User: How can a nanobody cover greasy patches on a target's helices while accommodating the charged side chains beside them? The target is a bacterial DUF1844 domain-containing protein.

Target sequence: MEKHTTEPLDYPQVNFTNFVISLSTSALFQFGDFPEYEGGKAEKNLPAAKQTIDILDMLNEKTKGNLDQNEASLIQGVLYELKMRYVKEKV

Starting nanobody: EVQLVESGGGLVQAGGSLRLFCAASGFVNRLDVFAWLRQAPGKRREWVALIVLEDYTKYADSVKDRFTISRDNAKNTVSLQMNSLKPEDTAIYFCARLRLSSEPLWGQGTQVTVSS

The predicted pose of the binder on its target:
């Protein structure tokens, strides 16, 4: 049993793809999709979800021309889906 | 449409192991998050583990280093290896699919009972 360490087995490896995924999963939590404590109704934090989208927008802009096709497709797909969700949540 | 069916639950002695499986029919999106959650009697449902793609994983502190989530995209399955089980792990375990643009989809759950 070699999993009893304090080293980064608890955290995903750092790369662009994993960073974008970590932000997208944070947004899922902020939209209330992980009801960890309240038995089926998680509290929504739309201001935090908007901040996460803005971070991804900034990241997409700052990395223009410097991403491979998989990376670009990933962040653009995540942004599209999150912005669609945010609009639905504001209604 | 996606349907989720859990299996592998059962009765096990404390210190033992179980492996749960979640079969996803109609699996489609590489960005879908698959998660295991659990609900113990009289308690709220809590998340246990999640996986995105094949290698982005996160775990609740209570199961860290004992449980391992994995995903086989060829078989459209997600599994949860549960080692060093404790009576506190007794719960109905649910598989969930979370997609960025929509609300979660849940399976029916599978019972895990850990006896002392």
């Amino acid at each position: 049993m070699e999993k009893h360490t304090t080293e980064p087995l608890d955290y995903p490896q750092v790369n662009f793809t994993n960073f974008v995924i970590s932000l997208s999963t944070s947004a899922l939590f902020q939209f209330g999709d992980f009801p960890e404590y309240e038995g089926g109704k998680a509290e929504k934090n739309l201001p935090a979800a908007k901040q996460t989208i803005d971070i991804l927008d900034m990241l997409n802009e700052k990395t223009k021309g410097n991403l491979d096709q998989n990376e670009a497709s990933l962040i653009q797909g995540v942004l599209y889906e999150l912005k669609m969700r945010y609009v639905k949540e504001k209604v | 449409e996606v349907q989720l069916v859990e299996s592998g639950g059962g009765l096990v002695q404390a210190g033992g192991s179980l492996r749960l499986f979640c079969a996803a029919s109609g699996f489609v999106n590489r960005l879908d998050v698959f998660a295991w959650l659990r609900q113990a009697p009289g308690k709220r449902r809590e998340w246990v583990a999640l996986i995105v793609l094949e290698d982005y994983t996160k775990y609740a502190d209570s199961v860290k280093d004992r449980f391992t989530i994995s995903r086989d995209n060829a078989k459209n399955t997600v599994s949860l290896q549960m080692n060093s089980l404790k009576p506190e792990d007794t719960a109905i375990y649910f598989c969930a699919r979370l997609r960025l643009s929509s609300e979660p989809l849940w399976g029916q759950g599978t019972q895990v009972t850990v006896s002392s």

Reply: It has to match shape and polarity together, since burying a charge without a partner is costly. Every structure and binding effect here is computed, so each is a presumably sensible estimate rather than a measurement. Numbering runs sequentially along each chain, with no antibody scheme. Substitutions are always in the binder, and the residues they contact are the target's.

User: The first round changes L to Q at position 31, V to I at 33, Y to F at 56 and L to S at 100. What happens?

Reply: Originally, L31 touches the target's L74 and V78, V33 touches L28, and Y56 covers P12, N18, I21 and S22. L100 lies against S24, L28, V78, E81 and L82, with a backbone hydrogen bond to R85. Predicted affinity falls sharply, so the starting design stays. No reliable pose emerges. Making two contacting leucines polar may be responsible, though no substitution is isolated.

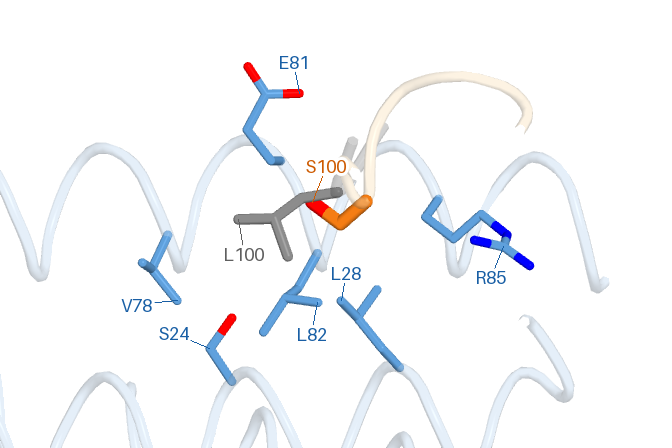
L to S at position 100 near target L28, V78 and L82, with the old side chain gray, the new orange and target residues blue. These views use one predicted model apiece and draw its polar contacts as dashes; the text counts only contacts that most of the models share.

User: What about L to N at position 98, in CDR3?

Reply: L98 rests against the target loop at D33 and F34. The substitution is predicted to improve binding, giving a new best design so far. N98 keeps both contacts, reaches L28 and hydrogen-bonds to D33, probably suiting that carboxylate better than leucine can. The binder's V33 and A35 also meet F34, and its W47 forms a backbone hydrogen bond with P35.

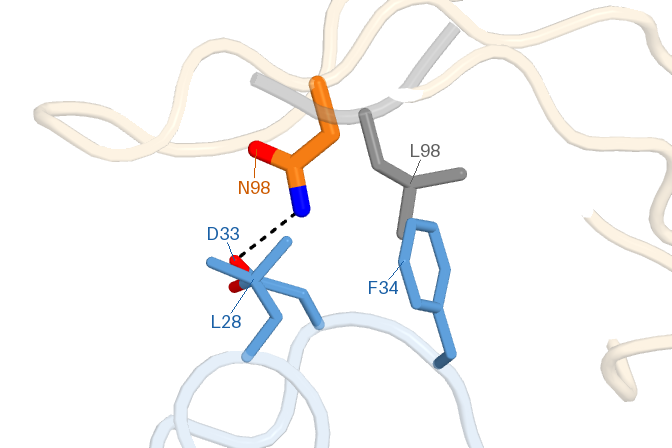
L to N at position 98, with target L28, D33 and F34.

User: And S to T at position 101 with E to L at 103?

Reply: S101 hydrogen-bonds to the target's E81, touches M84 and bonds to K88 through the backbone, while E103 sits near the like-charged E89. The pair is predicted to destabilize the complex greatly and is dropped. T101 loses the E81 hydrogen bond and M84 contact, and L103 only grazes the target. Those losses may outweigh any relief from repulsion.

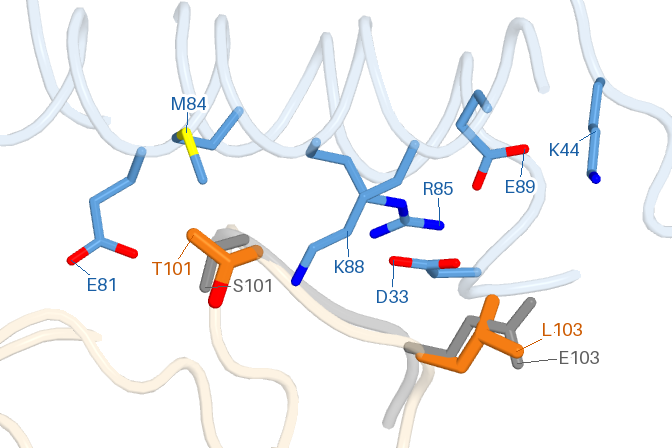
S to T at 101 and E to L at 103, near target E81, K88 and E89.

User: How does V to A at position 33 fare?

Reply: This CDR1 valine touches the target's L28 and F34. Predicted affinity falls, and valine stays. Alanine merely brushes L28, and the binder's N98 loses that contact too, suggesting the smaller side chain leaves a gap.

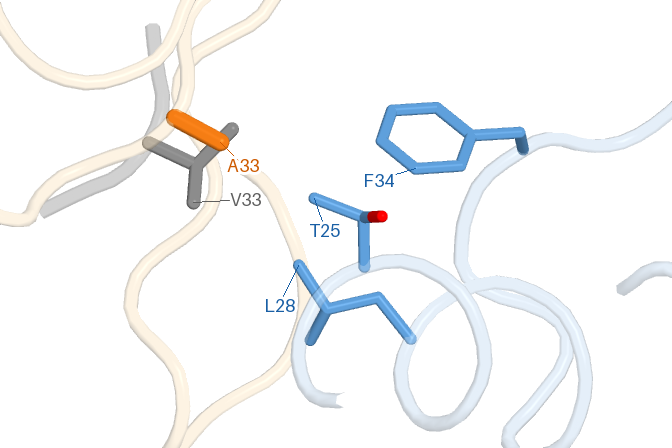
V to A at position 33, with target T25, L28 and F34.

User: Next come L to R at position 31 and P to N at 104.

Reply: L31 now lies on the target's G77 and V78, and P104 on D33. Together the substitutions are predicted to stabilize the complex, and both carry forward. R31 touches L74, and N104 hydrogen-bonds to the backbone of D33. That bond may help offset contacts lost by the binder's N98 and L100, but the credit cannot be divided.

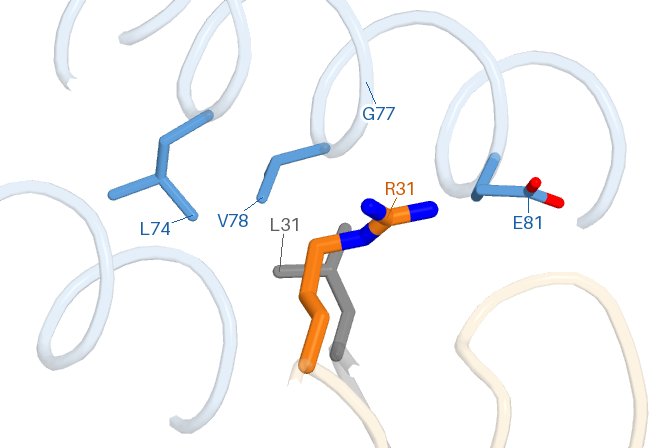
L to R at position 31, with target L74, G77, V78 and E81.

User: What does S to D at position 101 do?

Reply: The serine has its hydrogen bond to the target's E81 and its backbone bond to K88. Aspartate is predicted to impair binding severely and is discarded. The K88 bond survives, but the E81 bond goes. An acid pressed against another acid is the likely problem.

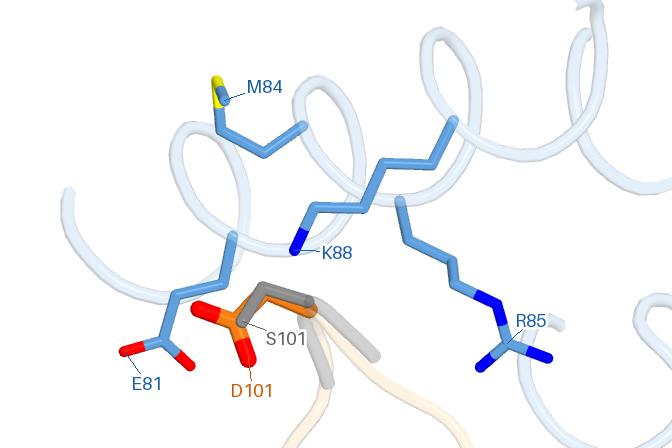
S to D at position 101, with target E81, R85 and K88.

User: And S to G at position 101 with E to L at 103?

Reply: S101 still bonds to the target's E81 and K88, and E103 still neighbours E89. Predicted affinity falls steeply, leaving the best design so far unchanged. No dependable pose is found. Glycine removes the hydroxyl and may loosen CDR3, although the leucine could also contribute.

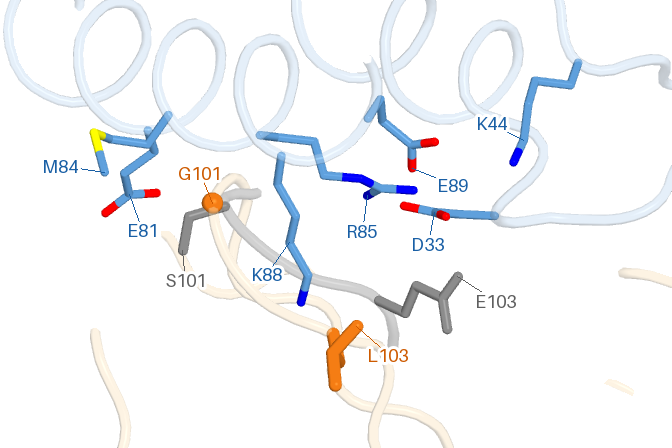
S to G at 101 and E to L at 103, near target E81, K88 and E89.

User: What about Y to W at position 56, in CDR2?

Reply: Y56 covers the target's N18, I21 and S22. The substitution is predicted to destabilize the complex greatly, so tyrosine remains. Tryptophan keeps those contacts and adds T25, so the contacts alone do not explain the loss.

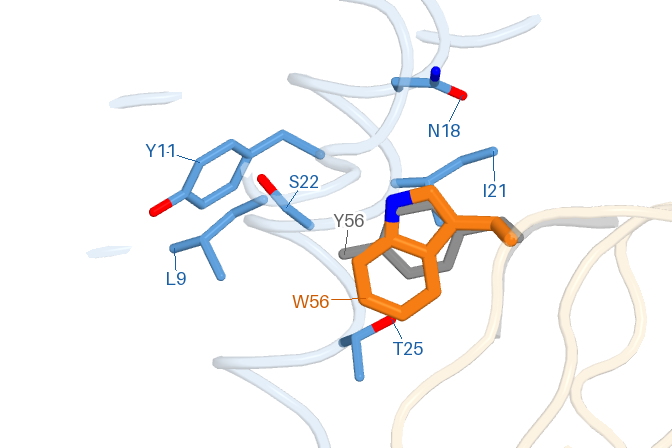
Y to W at position 56, with target N18, I21, S22 and T25.

User: This round changes K to L at position 58 and R to F at 99.

Reply: K58 only skims the target's F29, and R99 its E81. The pair is predicted to impair binding heavily and is not kept. No trustworthy pose results. Both substitutions remove positive charge near an acid-rich surface, which might matter even with little direct contact.

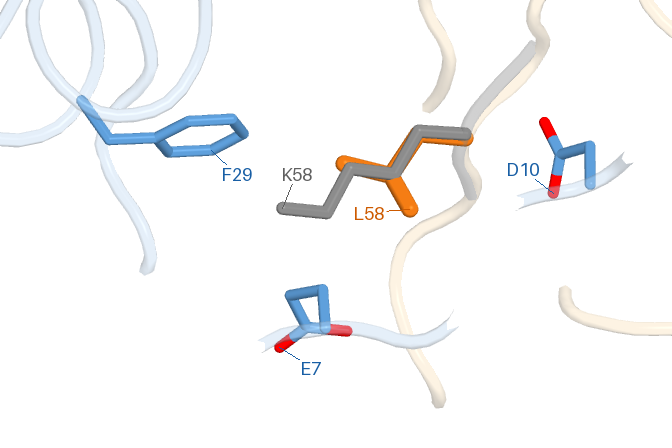
K to L at position 58, overlaid on the earlier design's pose, with target E7, D10 and F29.

User: And L to V at position 53?

Reply: L53, in CDR2, leans on the target's I21. With valine, predicted affinity falls, so leucine stays. V53 makes no lasting target contact, probably because it is too short to reach.

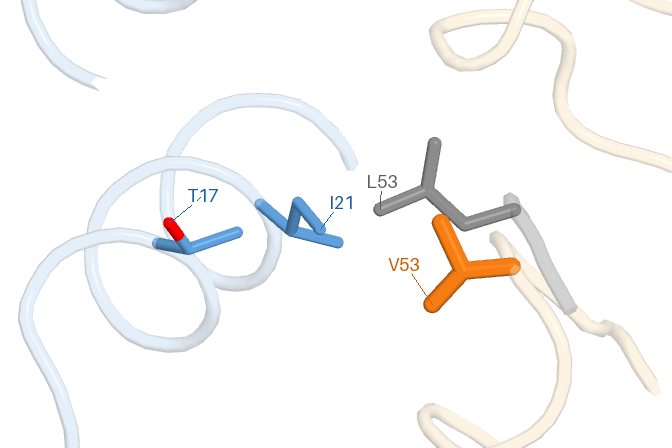
L to V at position 53, with target T17 and I21.

User: What happens with L to M at position 53, Y to I at 56, T to G at 57 and S to N at 101?

Reply: L53 and Y56 share the target's I21, T57 has no stable partner, and S101 bonds to E81 and K88. The set is predicted to destabilize the complex severely and is dropped. The pose becomes uncertain, perhaps because two separate contact regions change at once.

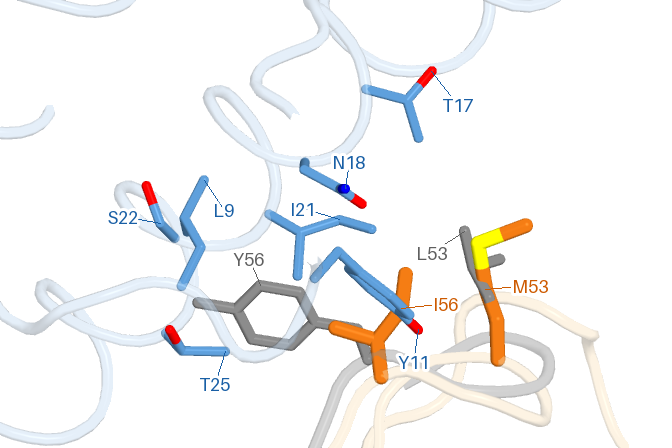
Y to I at 56 and L to M at 53, overlaid on the earlier design's pose, near target N18, I21 and S22.

User: How about R to Y at position 31 with S to D at 102?

Reply: R31 touches the target's L74, and S102 makes a backbone hydrogen bond to R85. Predicted affinity rises, making this the best design so far. Y31 spreads over L74, G77, V78 and E81, hydrogen-bonding to the last. D102 keeps the R85 bond and adds a salt bridge with K88. The binder's R30 also gains hydrogen bonds to N70 and S73 and touches L74. Either substitution could account for the gain.

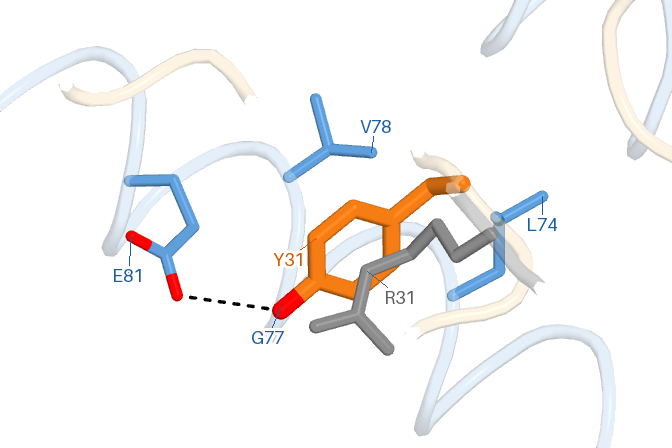
R to Y at position 31, with target L74, G77, V78 and E81.

User: Next are R to S at position 30 and E to R at 103.

Reply: R30 holds the target's N70, S73 and L74, while E103 lies near E89. Predicted affinity is essentially unchanged, and the pair is not adopted. S30 just brushes L74, and R103 hardly reaches D33 and R85. Either R30's bonds matter little or the two effects cancel.

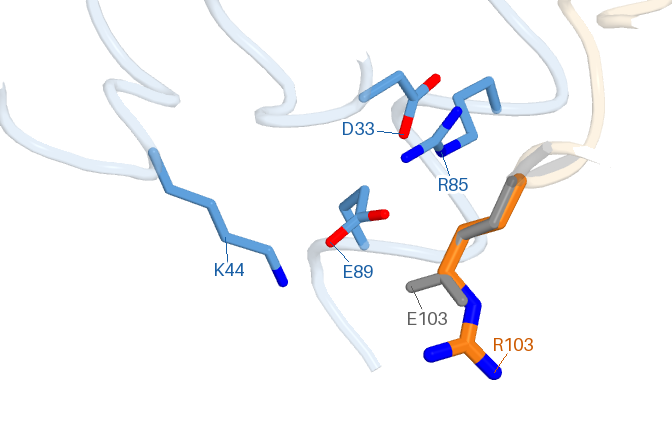
E to R at position 103, with target D33, K44, R85 and E89.

User: What about E to R at position 103 alone?

Reply: The glutamate again starts beside the target's acidic E89. Alone, the substitution is predicted to impair binding greatly, so E103 stays. Arginine forms a salt bridge with E89 but approaches the positive K44 and R85, which may cost more. It avoids that arrangement in the variant with S30, so its effect seems to depend on context.

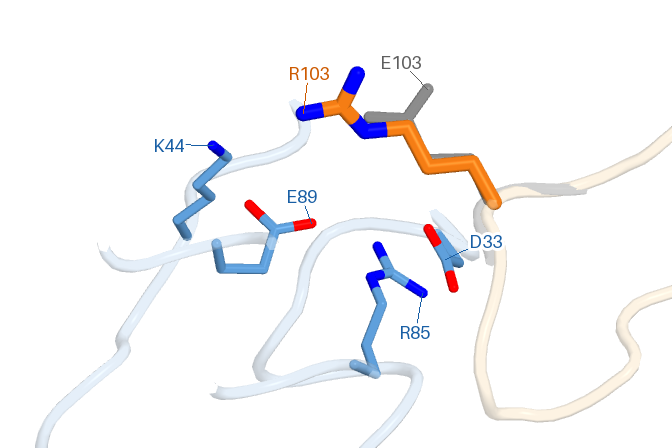
E to R at position 103, among target D33, K44, R85 and E89.

User: And L to Y at position 53, S to L at 101, E to Q at 103 and N to P at 104?

Reply: L53 touches the target's I21, S101 bonds to E81 and K88, E103 neighbours E89, and N104 bonds to D33. Predicted affinity falls dramatically, and none is kept. There is no credible pose. Losing two hydrogen-bonding side chains from CDR3 is a plausible cause.

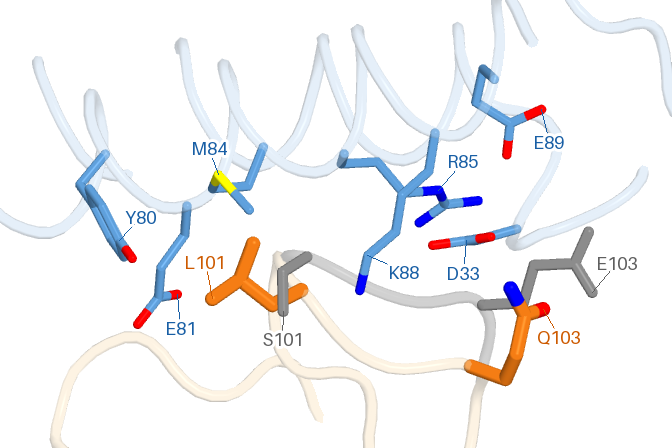
S to L at 101 and E to Q at 103, near target E81, K88 and E89.

User: What about Y to R at position 31, R to N at 99, L to W at 100 and E to R at 103?

Reply: Y31 spans the target's L74, G77, V78 and E81, R99 grazes E81, L100 touches L28, V78 and E81, and E103 neighbours E89. This combination is predicted to improve binding and becomes the best design so far. W100 keeps leucine's contacts and adds S24, T25 and L82, bridging two helices. R31 touches L74 and G77 and forms a salt bridge with E81. N99 and R103 make little contact, and the binder's R30 lets go. Fuller packing and the salt bridge may explain the gain, but neither is isolated.

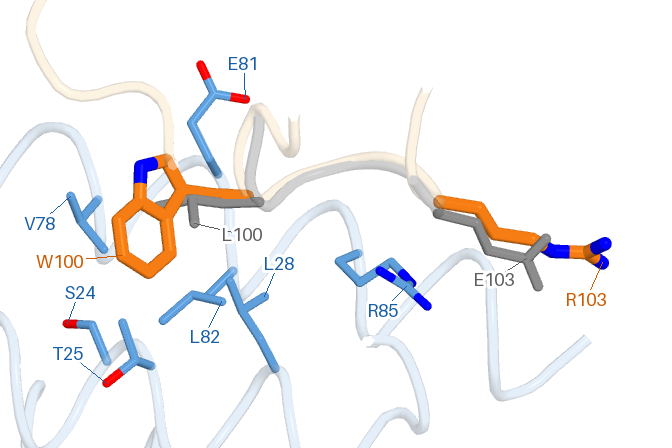
L to W at 100 and E to R at 103, near target S24, T25, L28, V78 and L82.

User: How does A to M at position 35 fare?

Reply: A35 sits against the target's F34. Methionine is predicted to destabilize the complex greatly, so alanine stays. M35 still touches F34, but the binder's V33 loses that contact and its R31 loses the E81 salt bridge. Despite new contacts elsewhere, the extra bulk seems to shift the binder unfavorably.

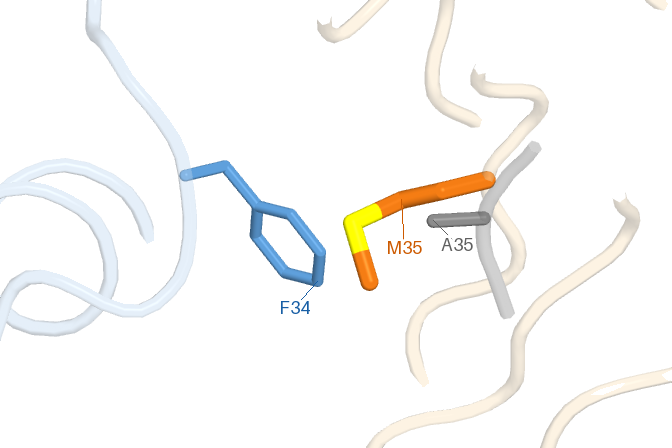
A to M at position 35, with target F34.

User: And V to F at position 33 with L to I at 53?

Reply: V33 touches the target's F34, and L53 its I21. Predicted affinity falls sharply, and both are discarded. F33 adds T25 and L28, and I53 keeps I21, but the binder's W47 loses its backbone bond to P35 and its E46 leaves Y37. The ring may push the target loop away, though isoleucine could share responsibility.

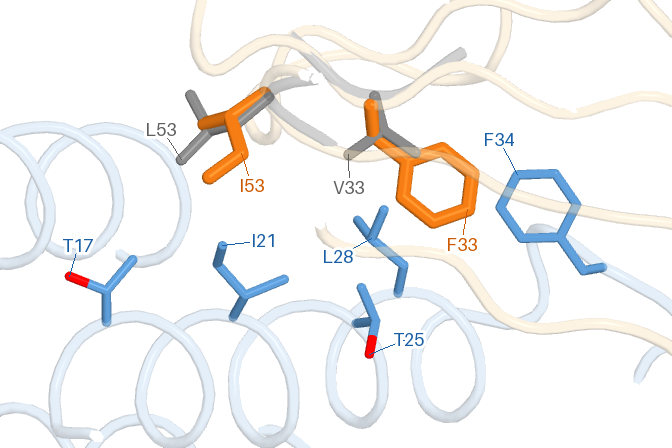
V to F at 33 and L to I at 53, near target I21, T25, L28 and F34.

User: What about R to Y at position 31 with W to I at 100?

Reply: R31 pairs with the target's E81, and W100 spans both helices. The substitutions are predicted to impair binding and are not kept. Y31 adds V78, and the binder's R30 regains its contacts, but the salt bridge is gone. I100 gains a backbone bond to R85 while losing S24, T25 and V78. Thinner packing and the lost charge pair probably outweigh the gains.

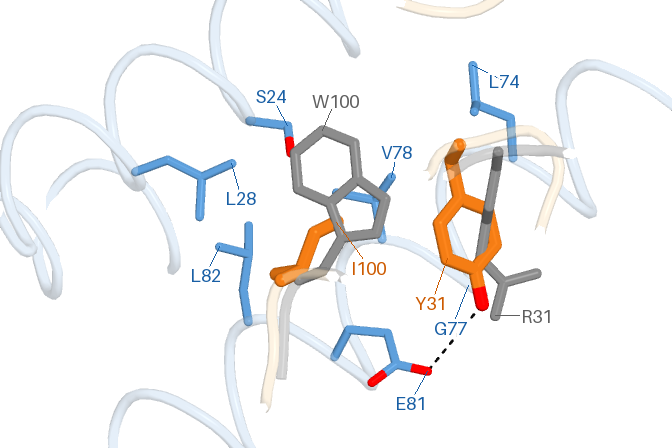
W to I at 100 and R to Y at 31, near target L28, L74, V78 and E81.

User: Which design is best overall, and what does this target want?

Reply: It is the one from the round that introduces W100, with predicted affinity far above the start and a confidently modelled interface.

Final sequence: EVQLVESGGGLVQAGGSLRLFCAASGFVNRRDVFAWLRQAPGKRREWVALIVLEDYTKYADSVKDRFTISRDNAKNTVSLQMNSLKPEDTAIYFCARNNWSDRNLWGQGTQVTVSS

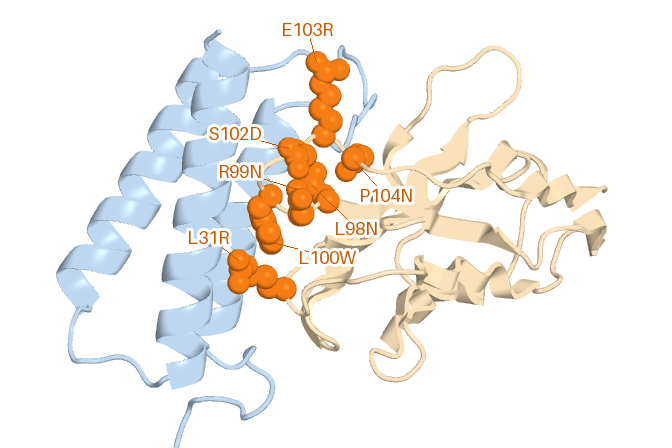
The whole final complex, with the target pale blue, the binder pale orange and side chains that differ from the start as orange spheres.

Reply: The predictions favor a large aromatic at binder position 100 between the target's helices, and R31 and S101 as partners for its E81. They favor D102 beside the target's K88, and asparagines at 98 and 104 to bond with its D33. Of these, only positions 98 and 101 are changed singly, so the other preferences are less certain.

Around the target's F34, they favor compact V33 and A35, with the binder's W47 and L50 alongside. Its I21 is best covered by the binder's V52, L53 and Y56. The predictions argue against replacing S101, especially with an acid, shortening 33 or 53, enlarging 35 or 56, and reversing the charge at 103 on its own.